Shaping an antibody against a YqzH family protein

Our starting design is an antibody Fv that sits against helices and neighbouring loops of a YqzH family protein from Bacillaceae, mostly through its heavy chain. Every structure and binding change here is computed from a model, not measured.

Target: MDHTFLAKLIAQVSKSYTHGETLPLTNEEEQQLIHTIREQQRAEPTSDLIDIIHDVVYRFFTDQPD

Starting design: VH: QVQLVQSGAEVKKPGSSVKVSCKASGGTFSNILISWVRQAPGQGLEWMGWITIKKGFTNYAQKFQGRVIITADESSNTAYMELNSLKSEDTAVYYCAKIALERSPEYIGVFHTWLDIWGQGTMVTVSS VL: DIVLTQTPLSLPVSLGDQASISCRSSQSLLLSDGNNYLHWYLQKPGQSPKLLIYKASNRYSGVPDRFSGSGSGTDFTLKISRVEAEDLGVYFCSQNNLQNPQTFGAGTKLELK

Folding the sequences together gives this model.
């Protein structure tokens, strides 16, 4: 999966959570999210990528486990 | 069962600020999310923002952006809502409410949230 | 923002009547799991709101089974099969998914004739 494509989608999905006082994602946070998305996609190869991105981003910003 | 207890009523002058506290007690407190909602006399409910108590991540309603500051203290399981530059139209009961969160067991990326426990409310009166 | 329109705004009843309250959303609240992020709250006189129904049709713990929620997408209904005195107050529908501003309907006041 293209890194630049994933980074753009993560940024787009993240916008709904970064409106408040939250700073933009750091490079380290972006890399962490990309890694998590790739791991989850490998584990769930039939799931839509956009659904995986929403799941990972949601859990990151809401401090939810797993 | 989680309970939310808010600070007492306040009377304020226009142009001042108010800070309302909301302490969560009982139950498990990891990953608690708190929403702030106000209700002017005889009016409906108006969302102000939410916060994660652990990380302190905030999301504010556009109407209050720049005037509201929501903070949290994880060690005391307390959220705070500060509203600055008060006007008479800010006279309201201010509620905190716990956001219940459910991850869909079968549908990736699907979450549901609702407000399951509400504080008792804090009346803030702004008058000259 | 998602606008929720409740009808009626005032609902006079006699005790024992069936009551029905409508909530209409400006956009679909249906998610891909078949559930809707539409919730119902009751605010009794002098009290804070309390959850009645979550995800359109699920009764919260301790809520009597005379309360039922139904609907999907943009149209939702709360029914009370036999109104009791403790049911009087203002009913609010609300949507919440943390990715949008939380919004509430204007409320429906259930009151005695």
């Amino acid at each position: 999966m293209d890194h630049t494509f994933l980074a753009k989608l993560i940024a787009q999905v993240s916008k709904s959570y970064t409106h408040g006082e939250t700073l933009p994602l750091t490079n380290e946070e972006e890399q962490q999210l990309i890694h998590t998305i790739r791991e989850q996609q490998r584990a769930e190869p039939t799931s839509d990528l956009i659904d995986i991105i929403h799941d990972v981003v949601y859990r990151f910003f809401t401090d939810q486990p797993d | 069962q989680v309970q939310l207890v808010q600070s007492g009523a306040e009377v304020k002058k226009p142009g001042s600020s108010v800070k309302v506290s909301c302490k969560a007690s009982g139950g498990t407190f990891s990953n608690i999310l708190i929403s702030w909602v106000r209700q002017a006399p005889g009016q409906g409910l108006e969302w102000m923002g939410w916060i994660t108590i652990k990380k302190g991540f905030t999301n504010y309603a556009q109407k209050f952006q720049g005037r509201v500051i929501i903070t949290a203290d994880e060690s005391s399981n307390t959220a705070y809502m500060e509203l600055n530059s008060l006007k008479s139209e800010d006279t309201a009961v201010y509620y905190c409410a716990k956001i219940a969160l459910e991850r869909s067991p079968e549908y990736i990326g699907v979450f549901h949230t609702w407000l399951d426990i509400w504080g008792q409310g804090t009346m803030v009166t702004v008058s000259s | 923002d998602i606008v929720l329109t409740q009808t009626p705004l005032s609902l006079p009843v006699s005790l024992g009547d069936q009551a029905s309250i409508s909530c209409r959303s400006s956009q679909s609240l249906l998610l891909s799991d078949g559930n809707n992020y539409l919730h119902w709250y009751l605010q009794k006189p002098g009290q804070s709101p309390k959850l009645l129904i979550y995800k359109a049709s699920n009764r919260y713990s301790g809520v009597p089974d005379r309360f039922s929620g139904s609907g999907s997408g943009t149209d939702f209904t709360l029914k009370i099969s036999r109104v009791e005195a403790e049911d009087l107050g203002v009913y609010f529908c609300s949507q919440n998914n943390l990715q949008n501003p939380q919004t509430f309907g204007a409320g429906t006041k259930l009151e005695l004739k």

H: and L: mark the binder's heavy and light chains, residues without a prefix are the target's, and numbering runs sequentially along each chain. The third heavy loop surrounds Asp55 and Tyr58, the first two cover Phe60 to Asp63, and the third light loop reaches Tyr17 and Tyr58. Each round is built on the running best and compared with it, and only improvements carry forward.

1. How does binding shift, if at all, with H:p.Leu101Val? The prediction shifts upward, giving a new running best. Leucine rests against Tyr58, Thr62 and Gln64; the shorter valine keeps Tyr58 and Gln64, while L:Gln99 leaves Tyr58. These lost contacts do not explain the gain.

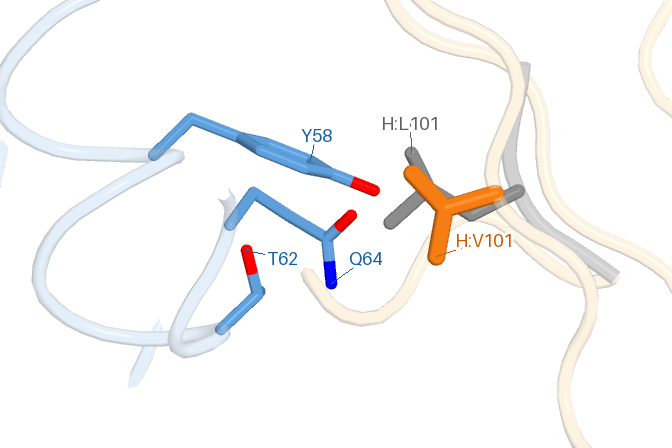
H:p.Leu101Val beside Tyr58, Thr62 and Gln64, with the old side chain gray, the new one orange and target residues blue. Only one of the repeated predictions is pictured each time, with dashes for its possible hydrogen bonds; the text goes by what most predictions agree on, which may be fewer bonds.

2. Suppose we swap in H:p.Ile108Val and H:p.Phe111Tyr. Is that an upgrade? Yes, a predicted upgrade, and both stay. Valine keeps isoleucine's contacts with Asp51, Ile52 and Asp55. Tyrosine still lies against Asp55 and Tyr58 and adds a hydrogen bond to Asp55, while both it and H:Arg103 stop pressing on Arg59. Pairing a hydroxyl with a carboxylate plausibly helps, though neither change is tested alone.

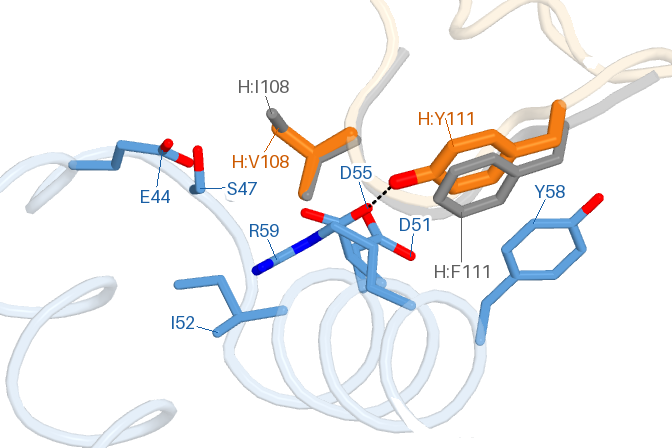
H:p.Ile108Val and H:p.Phe111Tyr with Asp51, Ile52, Asp55, Tyr58 and Arg59.

3. Should we expect H:p.Tyr111Val with H:p.Thr113Trp to keep, gain or lose binding? It is expected to lose a great deal. Beforehand, tyrosine holds Asp55 and Tyr58, and threonine grazes Tyr58. The variant cannot be placed reliably, so we have no new contacts to interpret.

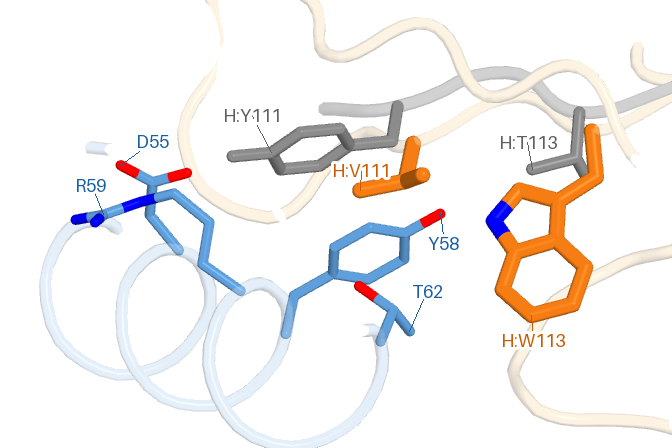
H:p.Tyr111Val and H:p.Thr113Trp laid onto the earlier pose, near Asp55 and Tyr58.

4. Which way does binding move with H:p.Trp50Phe? Downward, in the model. Tryptophan only brushes Phe61 and Thr62, and phenylalanine makes no lasting contact. Perhaps the larger ring fills space or supports neighbouring loops.

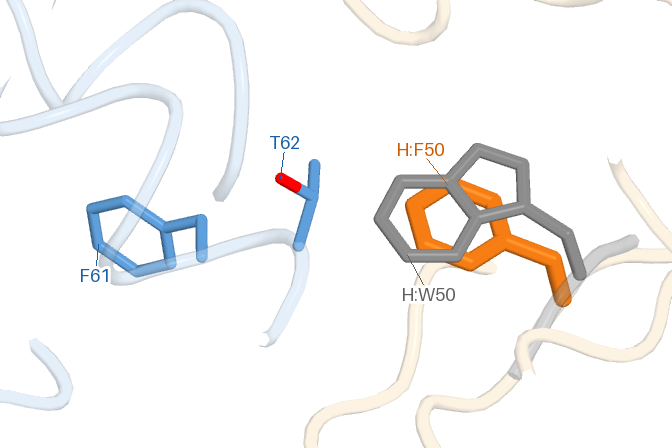
H:p.Trp50Phe near Phe61 and Thr62.

5. Would H:p.Val101Ala with H:p.Tyr111Phe be an upgrade? No, a large predicted downgrade. Alanine keeps Gln64 but loses Tyr58; phenylalanine regains Arg59 but cannot hydrogen-bond to Asp55. H:Thr52 also leaves Thr62 and Asp63, and H:Lys55 trades its bond to Phe60's backbone for simple contact. Trimming both side chains may loosen the wider interface.

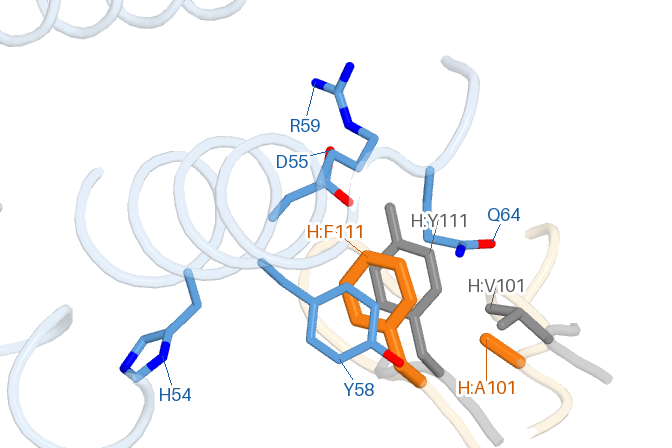
H:p.Val101Ala and H:p.Tyr111Phe with Asp55, Tyr58, Arg59 and Gln64.

6. Does H:p.Asn31Leu with H:p.Leu33Arg keep, gain or lose binding? It is predicted to lose heavily. Leucine gives up asparagine's contact and hydrogen bond with Asp63. Arginine keeps the Thr62 contact and bonds to its backbone. The lost polar link or the bulky new charge could be responsible.

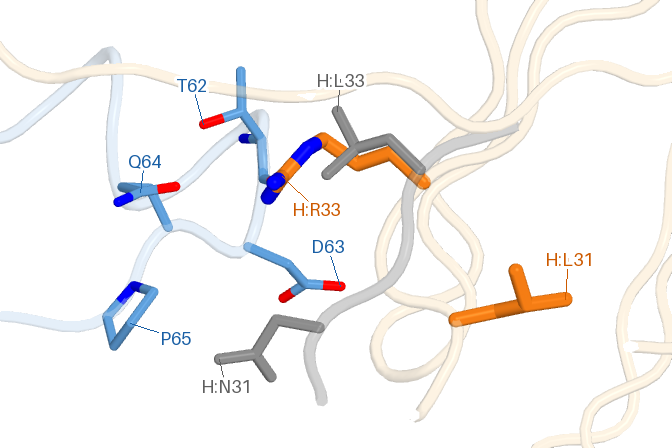
H:p.Asn31Leu and H:p.Leu33Arg along Thr62, Asp63, Gln64 and Pro65.

7. How does binding respond to H:p.Thr52Glu? Computed binding falls. Glutamate still touches Thr62 and Asp63, but brings its negative charge close to Asp63's, which suggests repulsion. H:Asn31 gains a hydrogen bond to Asp63, while H:Lys55 loses its Asp63 contact and its bond to Phe60.

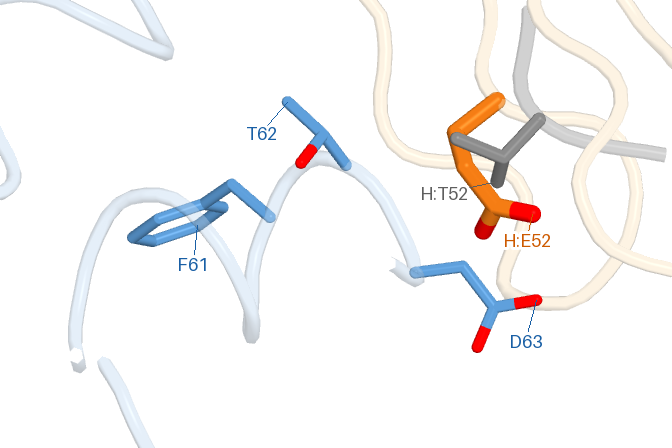
H:p.Thr52Glu beside Phe61, Thr62 and Asp63.

8. Suppose we try H:p.Phe57Ile. An upgrade? No, a modelled downgrade. Both side chains meet Phe61, so the contacts alone do not say why. A flat ring may fit that aromatic neighbour better than an aliphatic chain does.

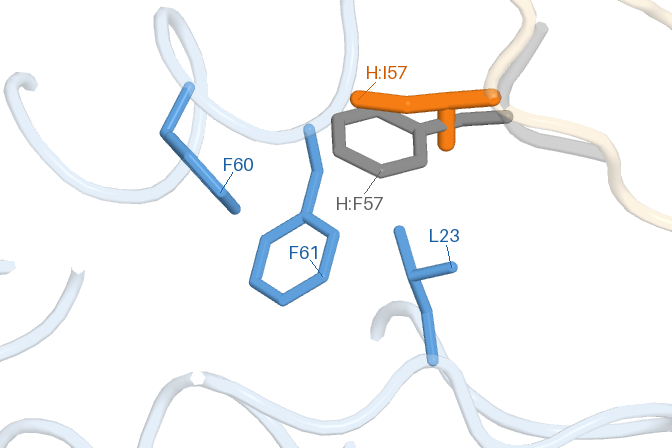
H:p.Phe57Ile with Leu23, Phe60 and Phe61.

9. Is binding kept, gained or lost with H:p.Arg103Leu and H:p.Tyr111Lys? A large loss is predicted, and no dependable pose emerges. The pair removes arginine's salt bridge to Asp55 along with the tyrosine that holds Asp55 and Tyr58. That apparently outweighs any relief from taking a positive charge away from Arg59.

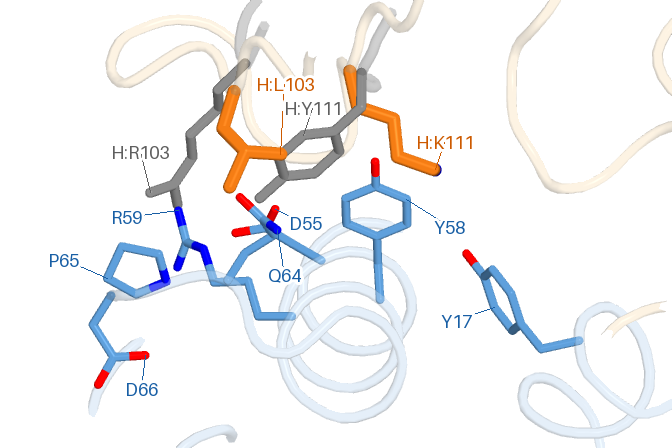
H:p.Arg103Leu and H:p.Tyr111Lys with Asp55, Tyr58 and Arg59.

10. Where does binding go with H:p.Leu33Ile and H:p.Trp50Tyr? The prediction goes down. Isoleucine meets Thr62 as leucine does, but tyrosine loses tryptophan's light touch on Phe61 and Thr62. This echoes round 4, although isoleucine may contribute too.

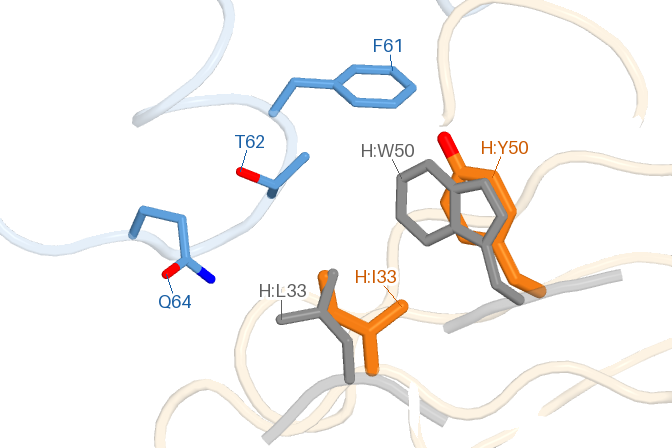
H:p.Leu33Ile and H:p.Trp50Tyr near Phe61, Thr62 and Gln64.

11. Would H:p.Phe57Ile with H:p.Gly109Pro improve matters? No, the model gives a steep downgrade. Isoleucine retains Phe61, and proline, like glycine, skims Asp51 and Asp55. H:Val108 loses Ile52, though H:Lys55 gains contact with Phe60 and a salt bridge to Asp63. Since isoleucine alone costs less, proline seems to add harm, perhaps by constraining the loop.

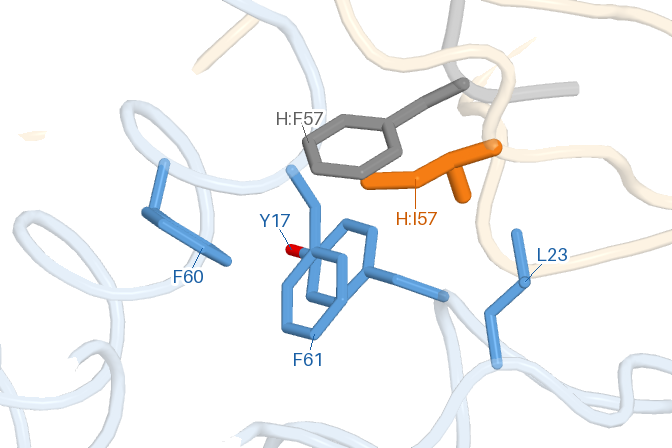
H:p.Phe57Ile among Tyr17, Leu23, Phe60 and Phe61.

12. Should H:p.Val108Pro with L:p.Gln99Pro keep, gain or lose binding? It is expected to gain, and both join the running best. H:Pro108 keeps Asp51 and Asp55 but releases Ile52. L:Pro99 stays against Ser16 and Tyr17, giving up Tyr58 and a hydrogen bond to Tyr17. Elsewhere, H:Lys54's backbone bonds to Asp63, H:Lys55 settles against Phe60, L:Leu98 trades Thr62 for Tyr58, and H:Asn59 loses a bond to His19. Stiffer loops may help, but neither proline can be credited separately.

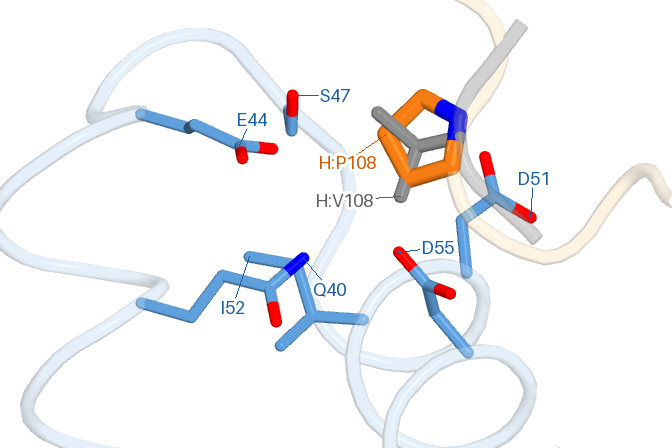
H:p.Val108Pro beside Asp51, Ile52 and Asp55.

13. How does binding shift with H:p.Gly109Tyr? Sharply downward, by prediction. Glycine skims Asp51, His54 and Asp55; tyrosine leans on Asp55 and bonds to Glu44, while H:Asn59 bonds to Ser16's backbone. Yet H:Pro108 loses both Asp51 and Asp55. Together with round 11, this suggests the loop needs glycine's small size or flexibility.

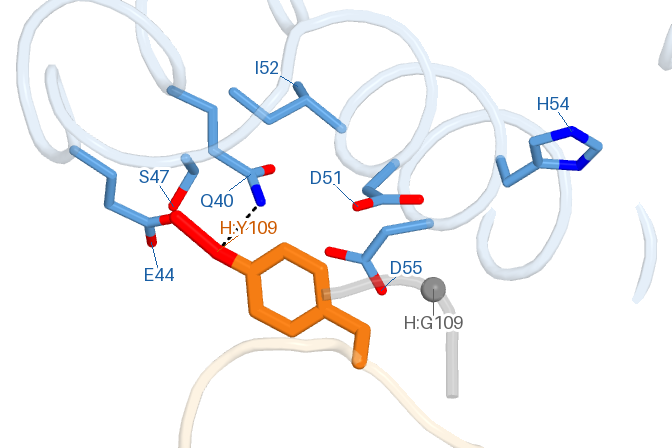
H:p.Gly109Tyr with Glu44, Asp51, His54 and Asp55.

14. Suppose we introduce H:p.Leu33Tyr and H:p.Pro108Val. Is that an upgrade? No, a severe computed downgrade. Leucine contacts Thr62 and proline contacts Asp51 and Asp55, but the variant's placement is too uncertain for comparison. Valine is tolerated in earlier designs, so crowding by tyrosine is a possible, unproven cause.

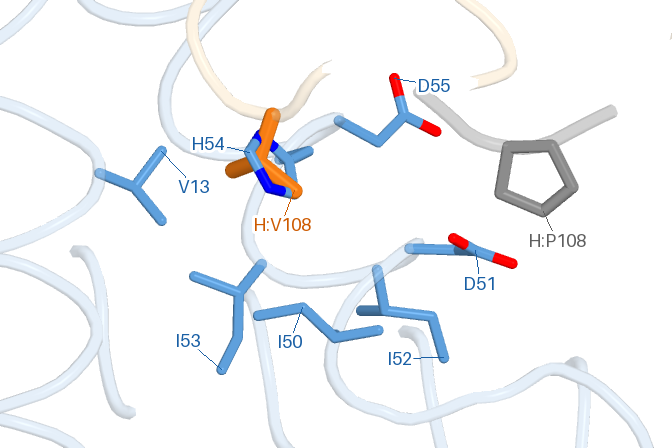
H:p.Pro108Val laid onto the earlier pose, near Asp51, Ile52 and Asp55.

15. Do H:p.Tyr111Thr and L:p.Leu98Ile keep, gain or lose binding? They are predicted to lose substantially. Both positions still touch Tyr58, but threonine neither contacts nor bonds to Asp55, probably because it is too short. New contacts from H:Asn31 to Gln64 and H:Arg103 to Arg59 do not compensate.

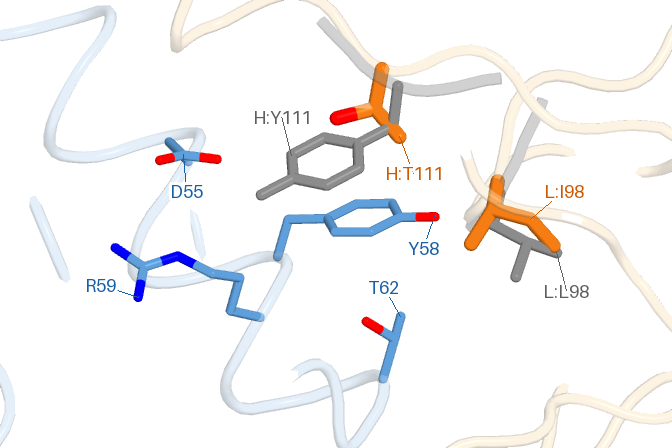
H:p.Tyr111Thr and L:p.Leu98Ile with Asp55, Tyr58, Arg59 and Thr62.

16. Does binding move with H:p.Asn31Asp and H:p.Ile53Gly? The prediction hardly shifts, so the running best stands. Aspartate only grazes Asp63 and Gln64, where asparagine sits against Asp63. Glycine replaces isoleucine's faint Asp63 contact with a backbone hydrogen bond. The effects may cancel.

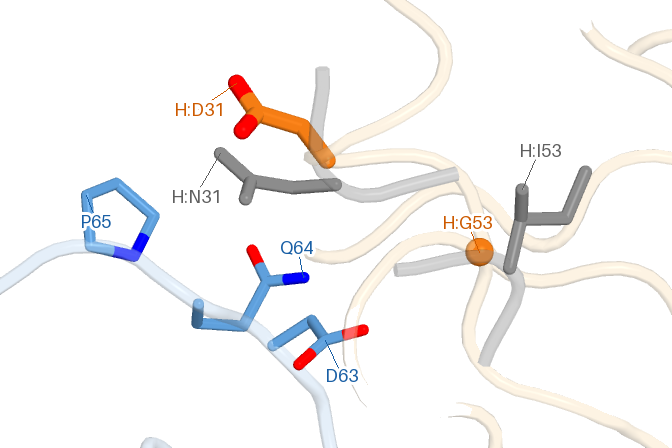
H:p.Asn31Asp and H:p.Ile53Gly beside Asp63, Gln64 and Pro65.

17. Would H:p.Phe57Met be an upgrade? No, a large modelled downgrade. Phenylalanine now spans Phe60 and Phe61, whereas methionine reaches only Phe61. H:Lys55 loses its bond to Phe60, though H:Thr58's backbone gains one to His19. As with isoleucine, hydrophobicity without a ring seems insufficient.

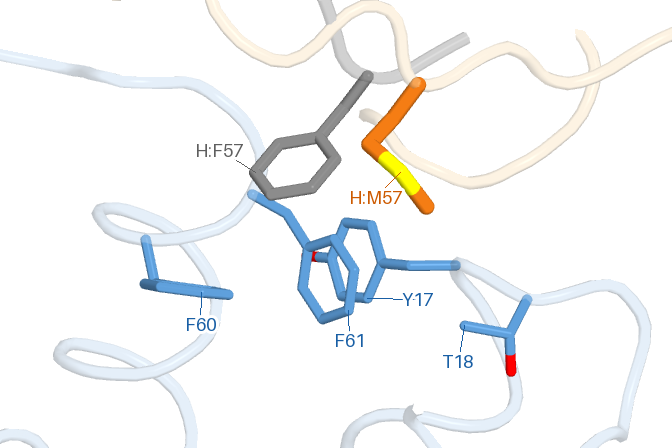
H:p.Phe57Met with Tyr17, Phe60 and Phe61.

18. Is H:p.Leu33Met expected to keep, gain or lose binding? It is expected to keep about the same, so leucine stays. Both lie against Thr62, which appears to accept either medium-sized hydrophobic side chain.

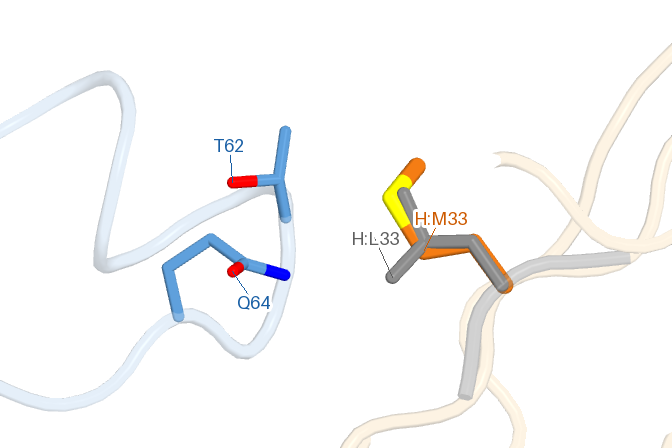
H:p.Leu33Met near Thr62 and Gln64.

The overall best is the design from round 12, predicted to bind far better than the start, with a confidently modelled interface. Its net changes are H:p.Leu101Val, H:p.Ile108Pro, H:p.Phe111Tyr and L:p.Gln99Pro.

Final design: VH: QVQLVQSGAEVKKPGSSVKVSCKASGGTFSNILISWVRQAPGQGLEWMGWITIKKGFTNYAQKFQGRVIITADESSNTAYMELNSLKSEDTAVYYCAKIAVERSPEYPGVYHTWLDIWGQGTMVTVSS VL: DIVLTQTPLSLPVSLGDQASISCRSSQSLLLSDGNNYLHWYLQKPGQSPKLLIYKASNRYSGVPDRFSGSGSGTDFTLKISRVEAEDLGVYFCSQNNLPNPQTFGAGTKLELK

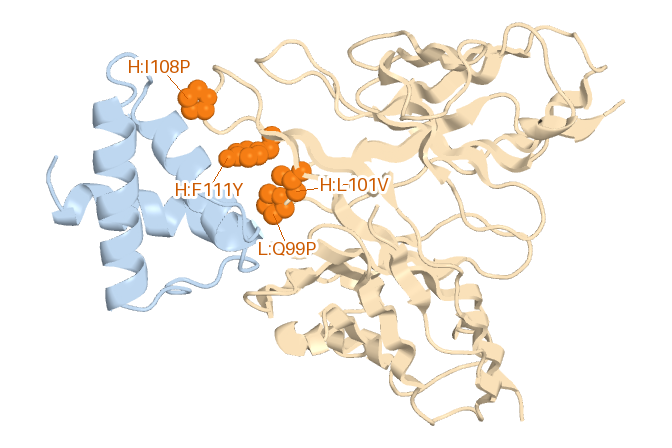
The final complex, with the target pale blue, the binder pale orange and side chains that differ from the start as orange spheres.

So what does this target want? Around Asp55 and Tyr58, the predictions favor a ring that can also donate a hydrogen bond, H:Tyr111, supported by the salt bridges of H:Arg103 to Glu44 and Asp55, with compact H:Val101 and hydrophobic L:Leu98 against Tyr58. They favor H:Pro108 by Asp51 and L:Pro99 by Tyr17 as a pair, with glycine retained at H:109. Phe60 and Phe61 suit aromatic H:Phe57, with the large H:Trp50 nearby. Thr62 suits leucine or methionine at H:33, and Asp63 is held by neutral, polar H:Thr52 and the backbones of H:Lys54 and H:Lys55.

The predictions discourage an acid at H:52, a smaller ring at H:50, losing the ring at H:57, and bulk or rigidity at H:109. Every replacement of H:Tyr111 also fares far worse, although each comes with a second change. Throughout, preserving these anchors appears to matter more than adding contacts.